# Side-chain swaps in a minibinder against a TetR family regulator

The target was a TetR family transcriptional regulator from Acetobacteraceae.

Target sequence: MTIPTSQQPDPPARDAATPGLPRRTSTVQILRAAEELFARHGLGGTTMAAIADAAGLPKANLHYYFGSKDMLYRAVLEDILSTWLGDADIWIVTGRTPSEGLTGYIRAKMAWTRARADASRIFAGELLAGGHQIRHFLGFNLRAHVQRMEQVFAYWAQAGLMQPVSAPHLLFCIWAMTQSYADFSPQMEAVLGRGSGLRPDDYEAAVTMILRMVLAGCAIGETEVA

Starting binder: MIDIELVAIAAQIIVALRKSGNKKLENKLEKRLKEQIVEIDEEALEEYEKASEKAPPSPAVVLYRMLERRVKADPDNKIAKILLEIVEEKLDE

Modelled complex:
Amino acid sequence: MTIPTSQQPDPPARDAATPGLPRRTSTVQILRAAEELFARHGLGGTTMAAIADAAGLPKANLHYYFGSKDMLYRAVLEDILSTWLGDADIWIVTGRTPSEGLTGYIRAKMAWTRARADASRIFAGELLAGGHQIRHFLGFNLRAHVQRMEQVFAYWAQAGLMQPVSAPHLLFCIWAMTQSYADFSPQMEAVLGRGSGLRPDDYEAAVTMILRMVLAGCAIGETEVA
Amino acid sequence: MIDIELVAIAAQIIVALRKSGNKKLENKLEKRLKEQIVEIDEEALEEYEKASEKAPPSPAVVLYRMLERRVKADPDNKIAKILLEIVEEKLDE
């Protein structure tokens, strides 16, 4: 165990910003403030005091709930990943056809990428550095998530609705193709001649091309444009 | 059919409760899962515990947000509701 488990600071008397609210509300506020500051200043450029200020909570609460800045940074990374995982709960379910499910999933991934580009870059940066802060979350939570999606893909293939696929590799392709529009946007902006960032129709063109490749590759038929 | 992702989350919660010595919530969770004919294999718990030795367990607030999204997406999922209740109680202690 690399983190002290025997430290027991005094519990906070109450949440300073919202007296009487459950502690889960305070920890969510801390996560939101921390994500914003880590995105703007990086891990090294952010202090627990600055996060406490942004959250409207005493610094002692941050230490009580999360311990250290490094542990809070890890919590932010895991929270980012968990929000990203939620698209499959809606779209990759046996109650949908593969065309509906994969179309909705890819559109949701691109929408997330567009709306949460800074979060995508925080996560991508951690992975490029080796992913050590979130290794167990990837090896356990993400792995179980992919296994659940694999069951849905297998159901669709057994029903004759799509070609059997390798679930991990299909998903790696989809994630790479969508997330690059946040993680590598300067390259795409330069190639497309965009001075003020990618435009809505650039994202729609991306979705159209990705859907064409994915649906054809799964033998679902021609890509449908929403 | 038992959602294998929810089983993984349940294992994380059980291990976290055991490490903190929170037997009240651990026993409550175990009883609620048995009522839904769900038992978590001790080998699965040991596997998670071994994998988590190099880093602390996921904070309860992260698990709360994951489960909140799962319940919103499928309000009839009894396992997700049980897990969410346990994590809410842990956060409110």
């Amino acid at each position: 165990m690399t983190i002290p488990t025997s430290q027991q600071p005094d519990p906070p008397a109450r949440d300073a910003a919202t007296p009487g609210l459950p502690r889960r509300t305070s920890t969510v506020q801390i996560l939101r403030a921390a994500e914003e500051l880590f995105a703007r200043h990086g891990l090294g450029g952010t202090t627990m005091a600055a996060i406490a200020d942004a959250a409207g909570l005493p610094k002692a609460n941050l230490h009580y709930y999360f311990g250290s800045k490094d542990m809070l940074y890890r919590a932010v990374l895991e929270d980012i990943l968990s929000t990203w995982l939620g698209d499959a709960d809606i779209w990759i379910v046996t109650g949908r056809t593969p065309s509906e499910g994969l179309t909705g999933y890819i559109r949701a991934k691109m929408a997330w990428t567009r709306a949460r580009a800074d979060a995508s870059r925080i996560f991508a940066g951690e992975l490029l550095a080796g992913g050590h802060q979130i290794r167990h979350f990837l090896g356990f939570n993400l792995r179980a998530h992919v296994q659940r999606m694999e069951q849905v893909f297998a159901y669709w293939a057994q029903a004759g609705l799509m070609q059997p696929v390798s679930a991990p590799h299909l998903l790696f392709c989809i994630w790479a193709m969508t997330q690059s529009y946040a993680d590598f946007s300067p390259q795409m902006e330069a190639v497309l001649g965009r001075g003020s960032g990618l435009r809505p129709d650039d994202y729609e063109a991306a979705v159209t091309m990705i859907l064409r490749m994915v649906l054809a590759g799964c033998a679902i038929g021609e890509t449908e444009v929403a | 059919m038992i959602d294998i992702e929810l089983v993984a989350i349940a294992a994380q919660i059980i291990v976290a409760l055991r490490k903190s010595g929170n037997k009240k919530l651990e026993n409550k969770l175990e009883k609620r899962l048995k009522e839904q004919i769900v038992e978590i294999d001790e080998e699965a718990l040991e596997e998670y515990e071994k994998a988590s030795e190099k880093a602390p367990p996921s904070p309860a607030v992260v698990l709360y947000r994951m489960l909140e999204r799962r319940v919103k997406a499928d309000p009839d999922n009894k396992i997700a509701k049980i897990l969410l209740e346990i994590v809410e109680e842990k956060l409110d202690e």

All structures and shifts in binding described here were computed predictions, and none was checked by experiment.

## Step 1: I4→P + S58→V

Binder I4, in helix 1, lay against target Q147, R148 and Q151, while binder loop residue S58 hydrogen-bonded to target E78. Predicted affinity increased, and the pair entered the baseline. P4 kept the same neighbours, and V58 settled against target F137. Valine may have suited that aromatic surface, and proline often fits at the start of a helix, but neither swap was tested alone.

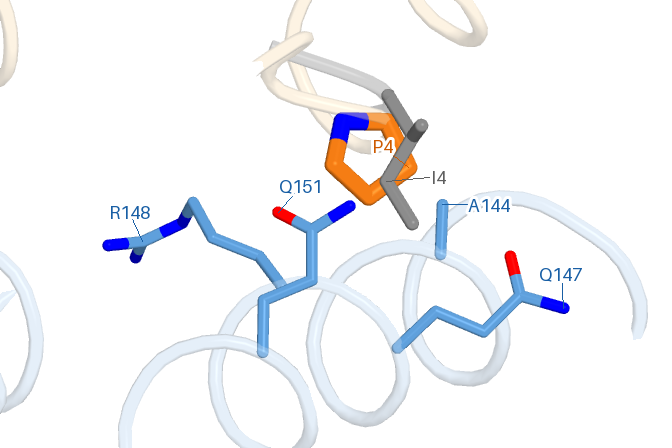
Binder I4→P, with the old side chain gray, the new one orange, and target A144, Q147, R148 and Q151 blue. Here and below, any dashes link polar atoms that lie close in one sampled model; the description keeps to bonds found in a majority of the models.

## Step 2: E88→P

In binder helix 5, E88 formed a salt bridge with target R24. Predicted affinity held level, so the baseline stayed. Proline only grazed R24, suggesting that the bridge was dispensable or that new contacts elsewhere offset its loss.

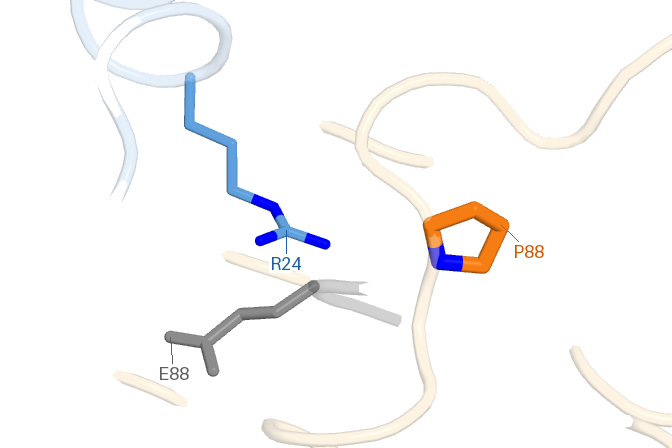
Binder E88→P near target R24, with the old binder overlaid on the new pose.

## Step 3: E5→A + Q12→E

On binder helix 1, E5 hydrogen-bonded to target H145 and paired with target R148, while Q12 hydrogen-bonded to target N141. The swaps decreased predicted affinity and were dropped. Those polar interactions all disappeared, a plausible cause, though this step could not apportion the blame.

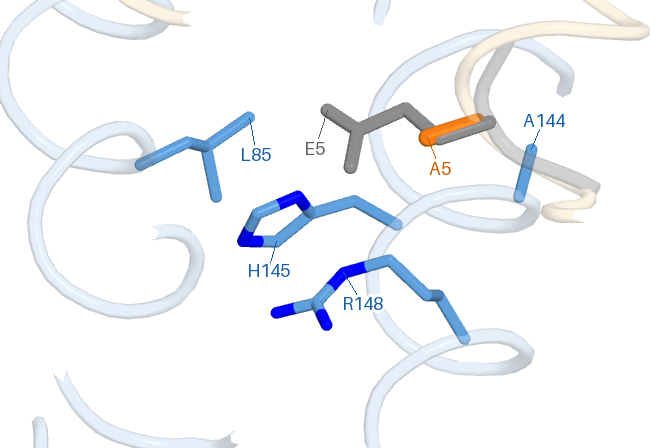
Binder E5→A among target L85, A144, H145 and R148.

## Step 4: A51→T

Binder A51, in helix 3, scarcely reached target H136. Predicted affinity was essentially unchanged, and alanine stayed. The larger threonine did rest against H136, apparently to little effect.

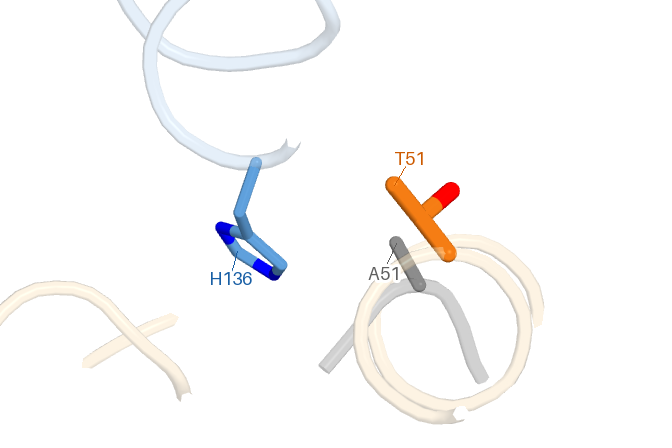
Binder A51→T beside target H136.

## Step 5: Y64→Q + R70→M

In binder helix 4, Y64 lay against target R24 and V28, and R70 formed a salt bridge with target D89. Predicted affinity decreased, and neither swap was kept. Glutamine retained only the R24 contact, methionine could not replace the bridge, and binder V61 drew away from target L31 and F66. Lost charge pairing, poorer packing or both could have been responsible.

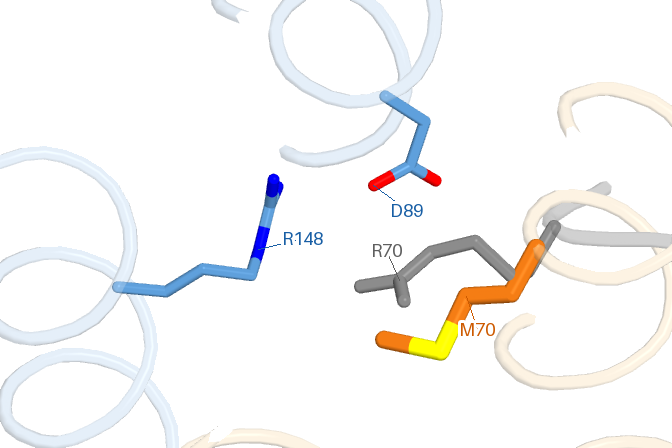
Binder R70→M near target D89 and R148.

## Step 6: E5→D

Binder E5 touched target A144 and H145 and bridged to target R148. Shortening it left predicted affinity about the same, so glutamate remained. Aspartate lost the H145 hydrogen bond but kept the salt bridge, hinting that charge mattered more than reach.

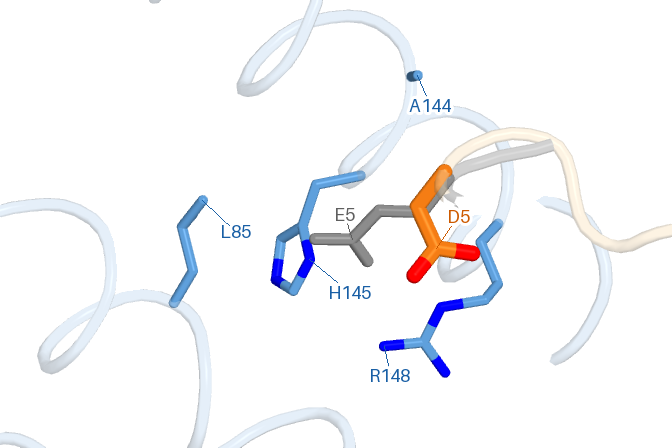
Binder E5→D with target L85, A144, H145 and R148.

## Step 7: A55→N + P59→H

In the binder loop before helix 4, A55 brushed target H132 and P59 rested on target A75. Predicted affinity increased, making this the new baseline. N55 met target H136. H59 kept the A75 contact, reached target F66 and hydrogen-bonded to the backbone of target Y65, while its own backbone bonded to target E78. A ring able to both pack and hydrogen-bond probably suited this mixed surface, although N55 may have contributed.

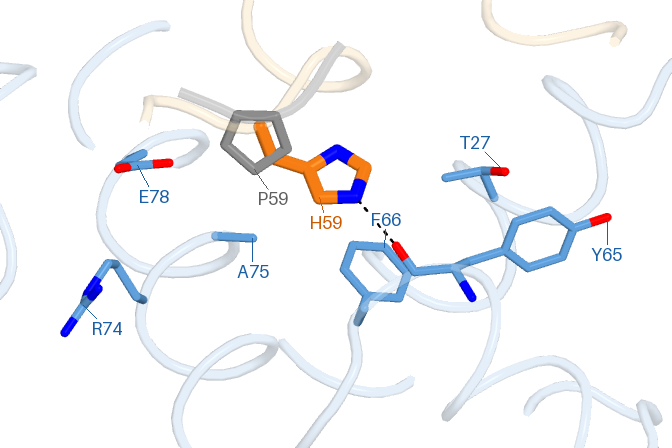
Binder P59→H among target T27, Y65, F66, R74, A75 and E78.

## Step 8: E5→R + E47→Q

Binder E5 paired with target R148 but also sat near the acidic target D89; binder E47, in helix 3, leaned on target F140. A decrease in predicted affinity ruled the pair out. R5 bridged to D89, but lost the hydrogen bond to target H145 and brought positive charge beside R148. That repulsion was a likely cost, though Q47 also largely withdrew from F140.

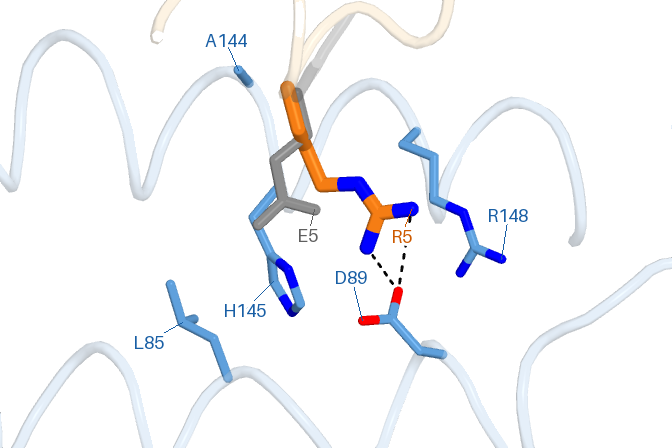
Binder E5→R with target L85, D89, A144, H145 and R148.

## Step 9: E47→V + R70→W

Binder E47 contacted target F140, and binder R70 paired with target D89. Predicted affinity decreased, and the baseline stood. Valine still touched F140, but tryptophan found no lasting partner, and several contacts with target H136 vanished. As in step 5, losing the D89 bridge was a reasonable suspect, although R70 was never swapped alone.

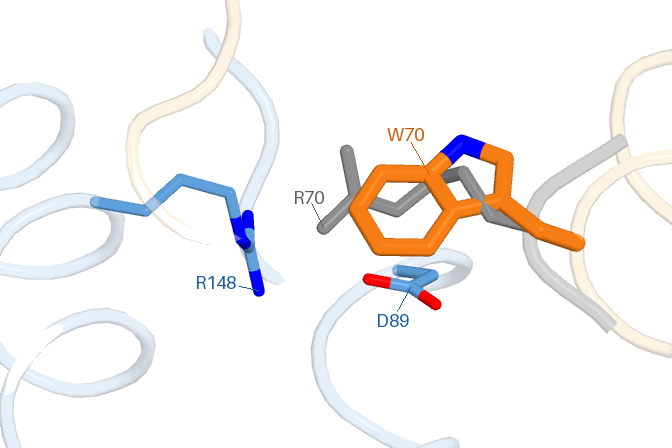
Binder R70→W near target D89 and R148.

## Step 10: E49→I

Binder E49, in helix 3, had no persistent contact with the target. This swap increased predicted affinity and joined the baseline. Isoleucine also stayed off the target, so its own contacts explained nothing. Elsewhere, binder A8 and Q12 closed onto target F140 and binder Y48 hydrogen-bonded to target Q147, while a few other contacts lapsed. The swap may have adjusted how the binder's helices sat.

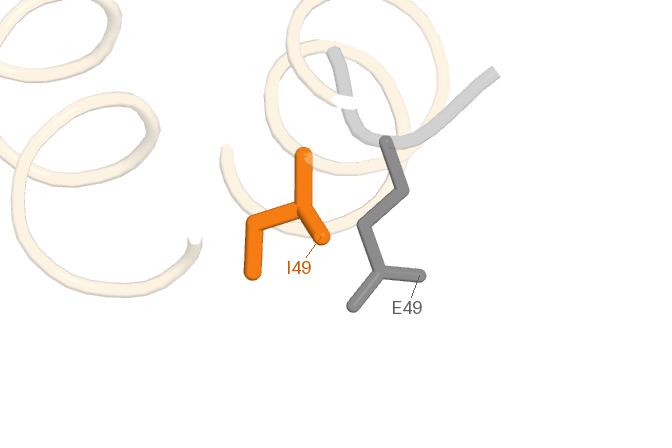
Binder E49→I, with the old binder overlaid on the new pose and no target residue near enough to draw.

## Step 11: Q12→E + E43→K

Binder Q12 touched target F140 and hydrogen-bonded to target N141; binder E43, in helix 3, had no regular partner. Predicted affinity barely moved, and neither swap was adopted. E12 preserved both interactions, and K43 stayed clear. This pointed toward E5→A as the costly swap in step 3, although the baseline had since changed.

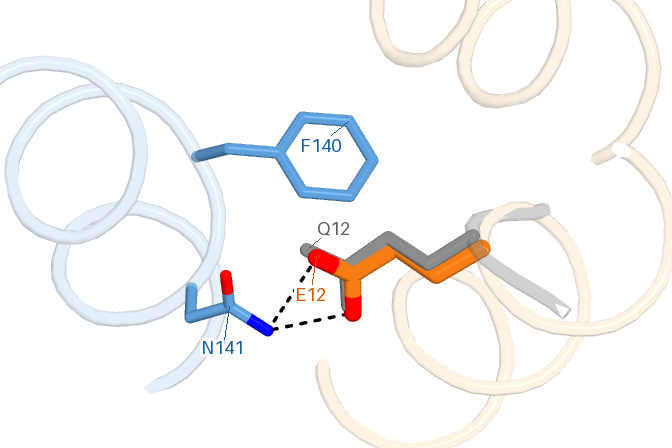
Binder Q12→E beside target F140 and N141.

## Step 12: I2→L + A51→I

Near the binder's N-terminus, the backbone of I2 hydrogen-bonded to target Q151, while binder A51 now rested on target F140. With predicted affinity flat, the baseline was retained. L2 only skimmed Q151 and I51 stayed on F140, so the extra bulk brought no evident benefit.

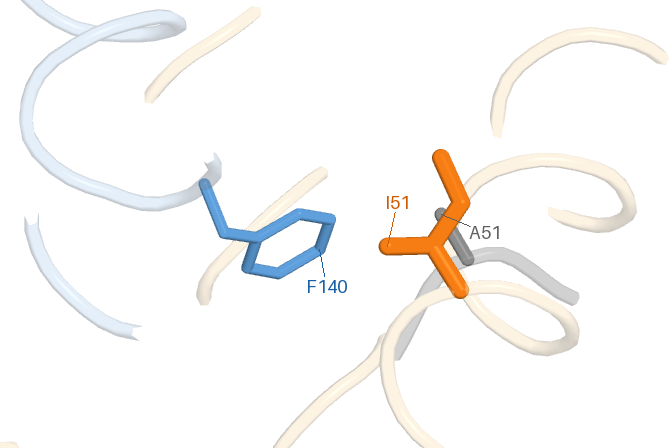
Binder A51→I against target F140.

## Step 13: E93→Q

The binder's last residue, E93, made glancing contact with target R23 and target Y64. Removing its side-chain charge left predicted affinity steady, and the swap was set aside. Q93 gained a backbone hydrogen bond to R23, perhaps worth little at a mobile chain end.

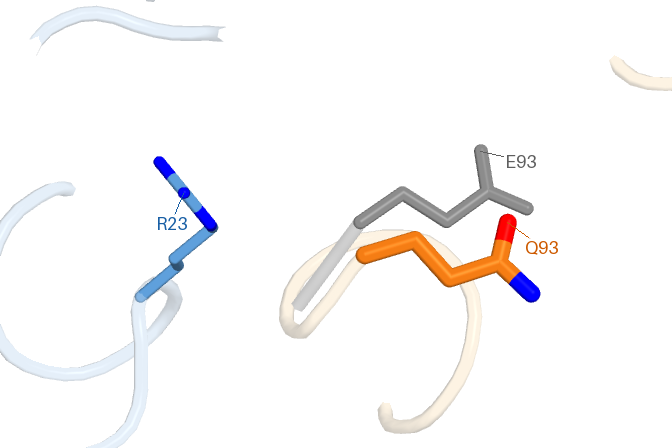
Binder E93→Q near target R23.

## Step 14: K54→E + Y64→W

Binder K54, in helix 3, lacked a stable target contact, whereas binder Y64 covered target R24 and V28. Predicted affinity was similar, so neither swap carried forward. E54 remained unengaged, and tryptophan covered the same residues as tyrosine, although binder V61 and V62 lost some packing.

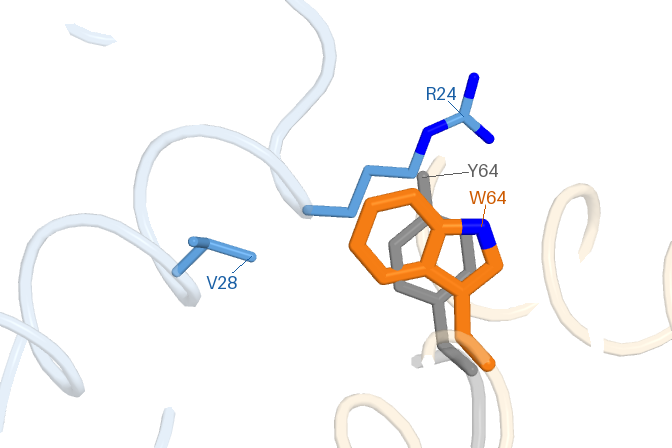
Binder Y64→W against target R24 and V28.

## Step 15: S52→D + E93→Q

Binder S52, in helix 3, sat against target F140, and binder E93 lay loosely by target R23 and target Y64. No clear change in predicted affinity followed, and the baseline held. D52 added a hydrogen bond to target H136, possibly offset by contacts lost at binder P56 and H59. Q93 made only faint contacts.

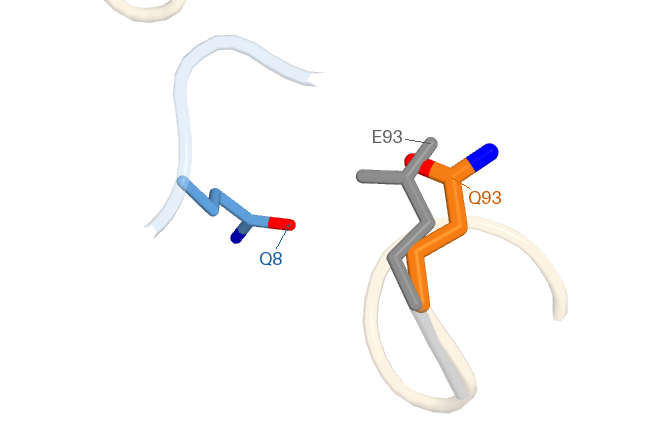
Binder E93→Q with target Q8.

## Step 16: Y64→W

Binder Y64, lying over target R24 and V28, was now swapped alone. Predicted affinity stayed about where it was, and tyrosine was kept. Tryptophan preserved both contacts while binder V61, V62 and D92 lost some packing, suggesting that a larger ring was tolerated without adding anything overall.

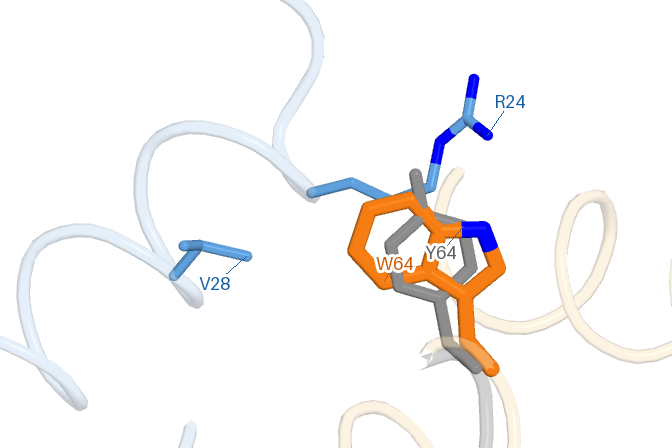
Binder Y64→W beside target R24 and V28.

## The resulting design

The best design was the baseline from step 10, carrying I4→P + E49→I + A55→N + S58→V + P59→H. Its predicted affinity was far higher than that of the starting binder.

Final sequence: MIDPELVAIAAQIIVALRKSGNKKLENKLEKRLKEQIVEIDEEALEEYIKASEKNPPVHAVVLYRMLERRVKADPDNKIAKILLEIVEEKLDE

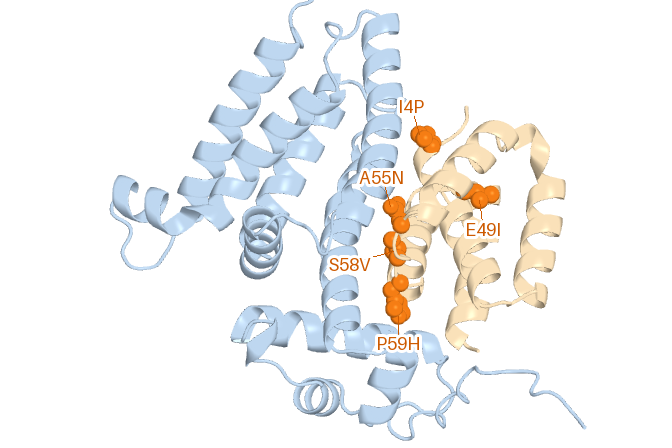
The whole final complex, with the target pale blue, the binder pale orange and side chains that differ from the start as orange spheres.

## What the predictions favored for this target

The predictions favored an acid at binder position 5, facing target R148, and arginine at binder position 70, facing target D89. Glutamate or aspartate served at position 5. Every decrease in predicted affinity involved removing or reversing one of these charges, so both looked worth preserving, though a second swap was always present.

In the binder loop, the preferred combination was polar N55 against target H136, hydrophobic V58 against target F137, and H59 by target Y65, F66 and A75. Compact binder P4 lay against target Q147, R148 and Q151, and binder A8, Q12, Y48, A51 and S52 surrounded target F140. Isoleucine at binder position 49 seemed to help indirectly.

Binder helix 4 supplied much of the remaining interface through hydrophobic V61, V62 and M66, with R65 engaging target D79 and R69 engaging target S82, although none of these was varied. Either tyrosine or tryptophan suited binder position 64, over target R24 and V28.

Beyond avoiding neutral or positive residues at binder position 5 and hydrophobic ones at 70, the predictions gave little reason to add bulk at 51 or to chase extra hydrogen bonds at 52 and 93.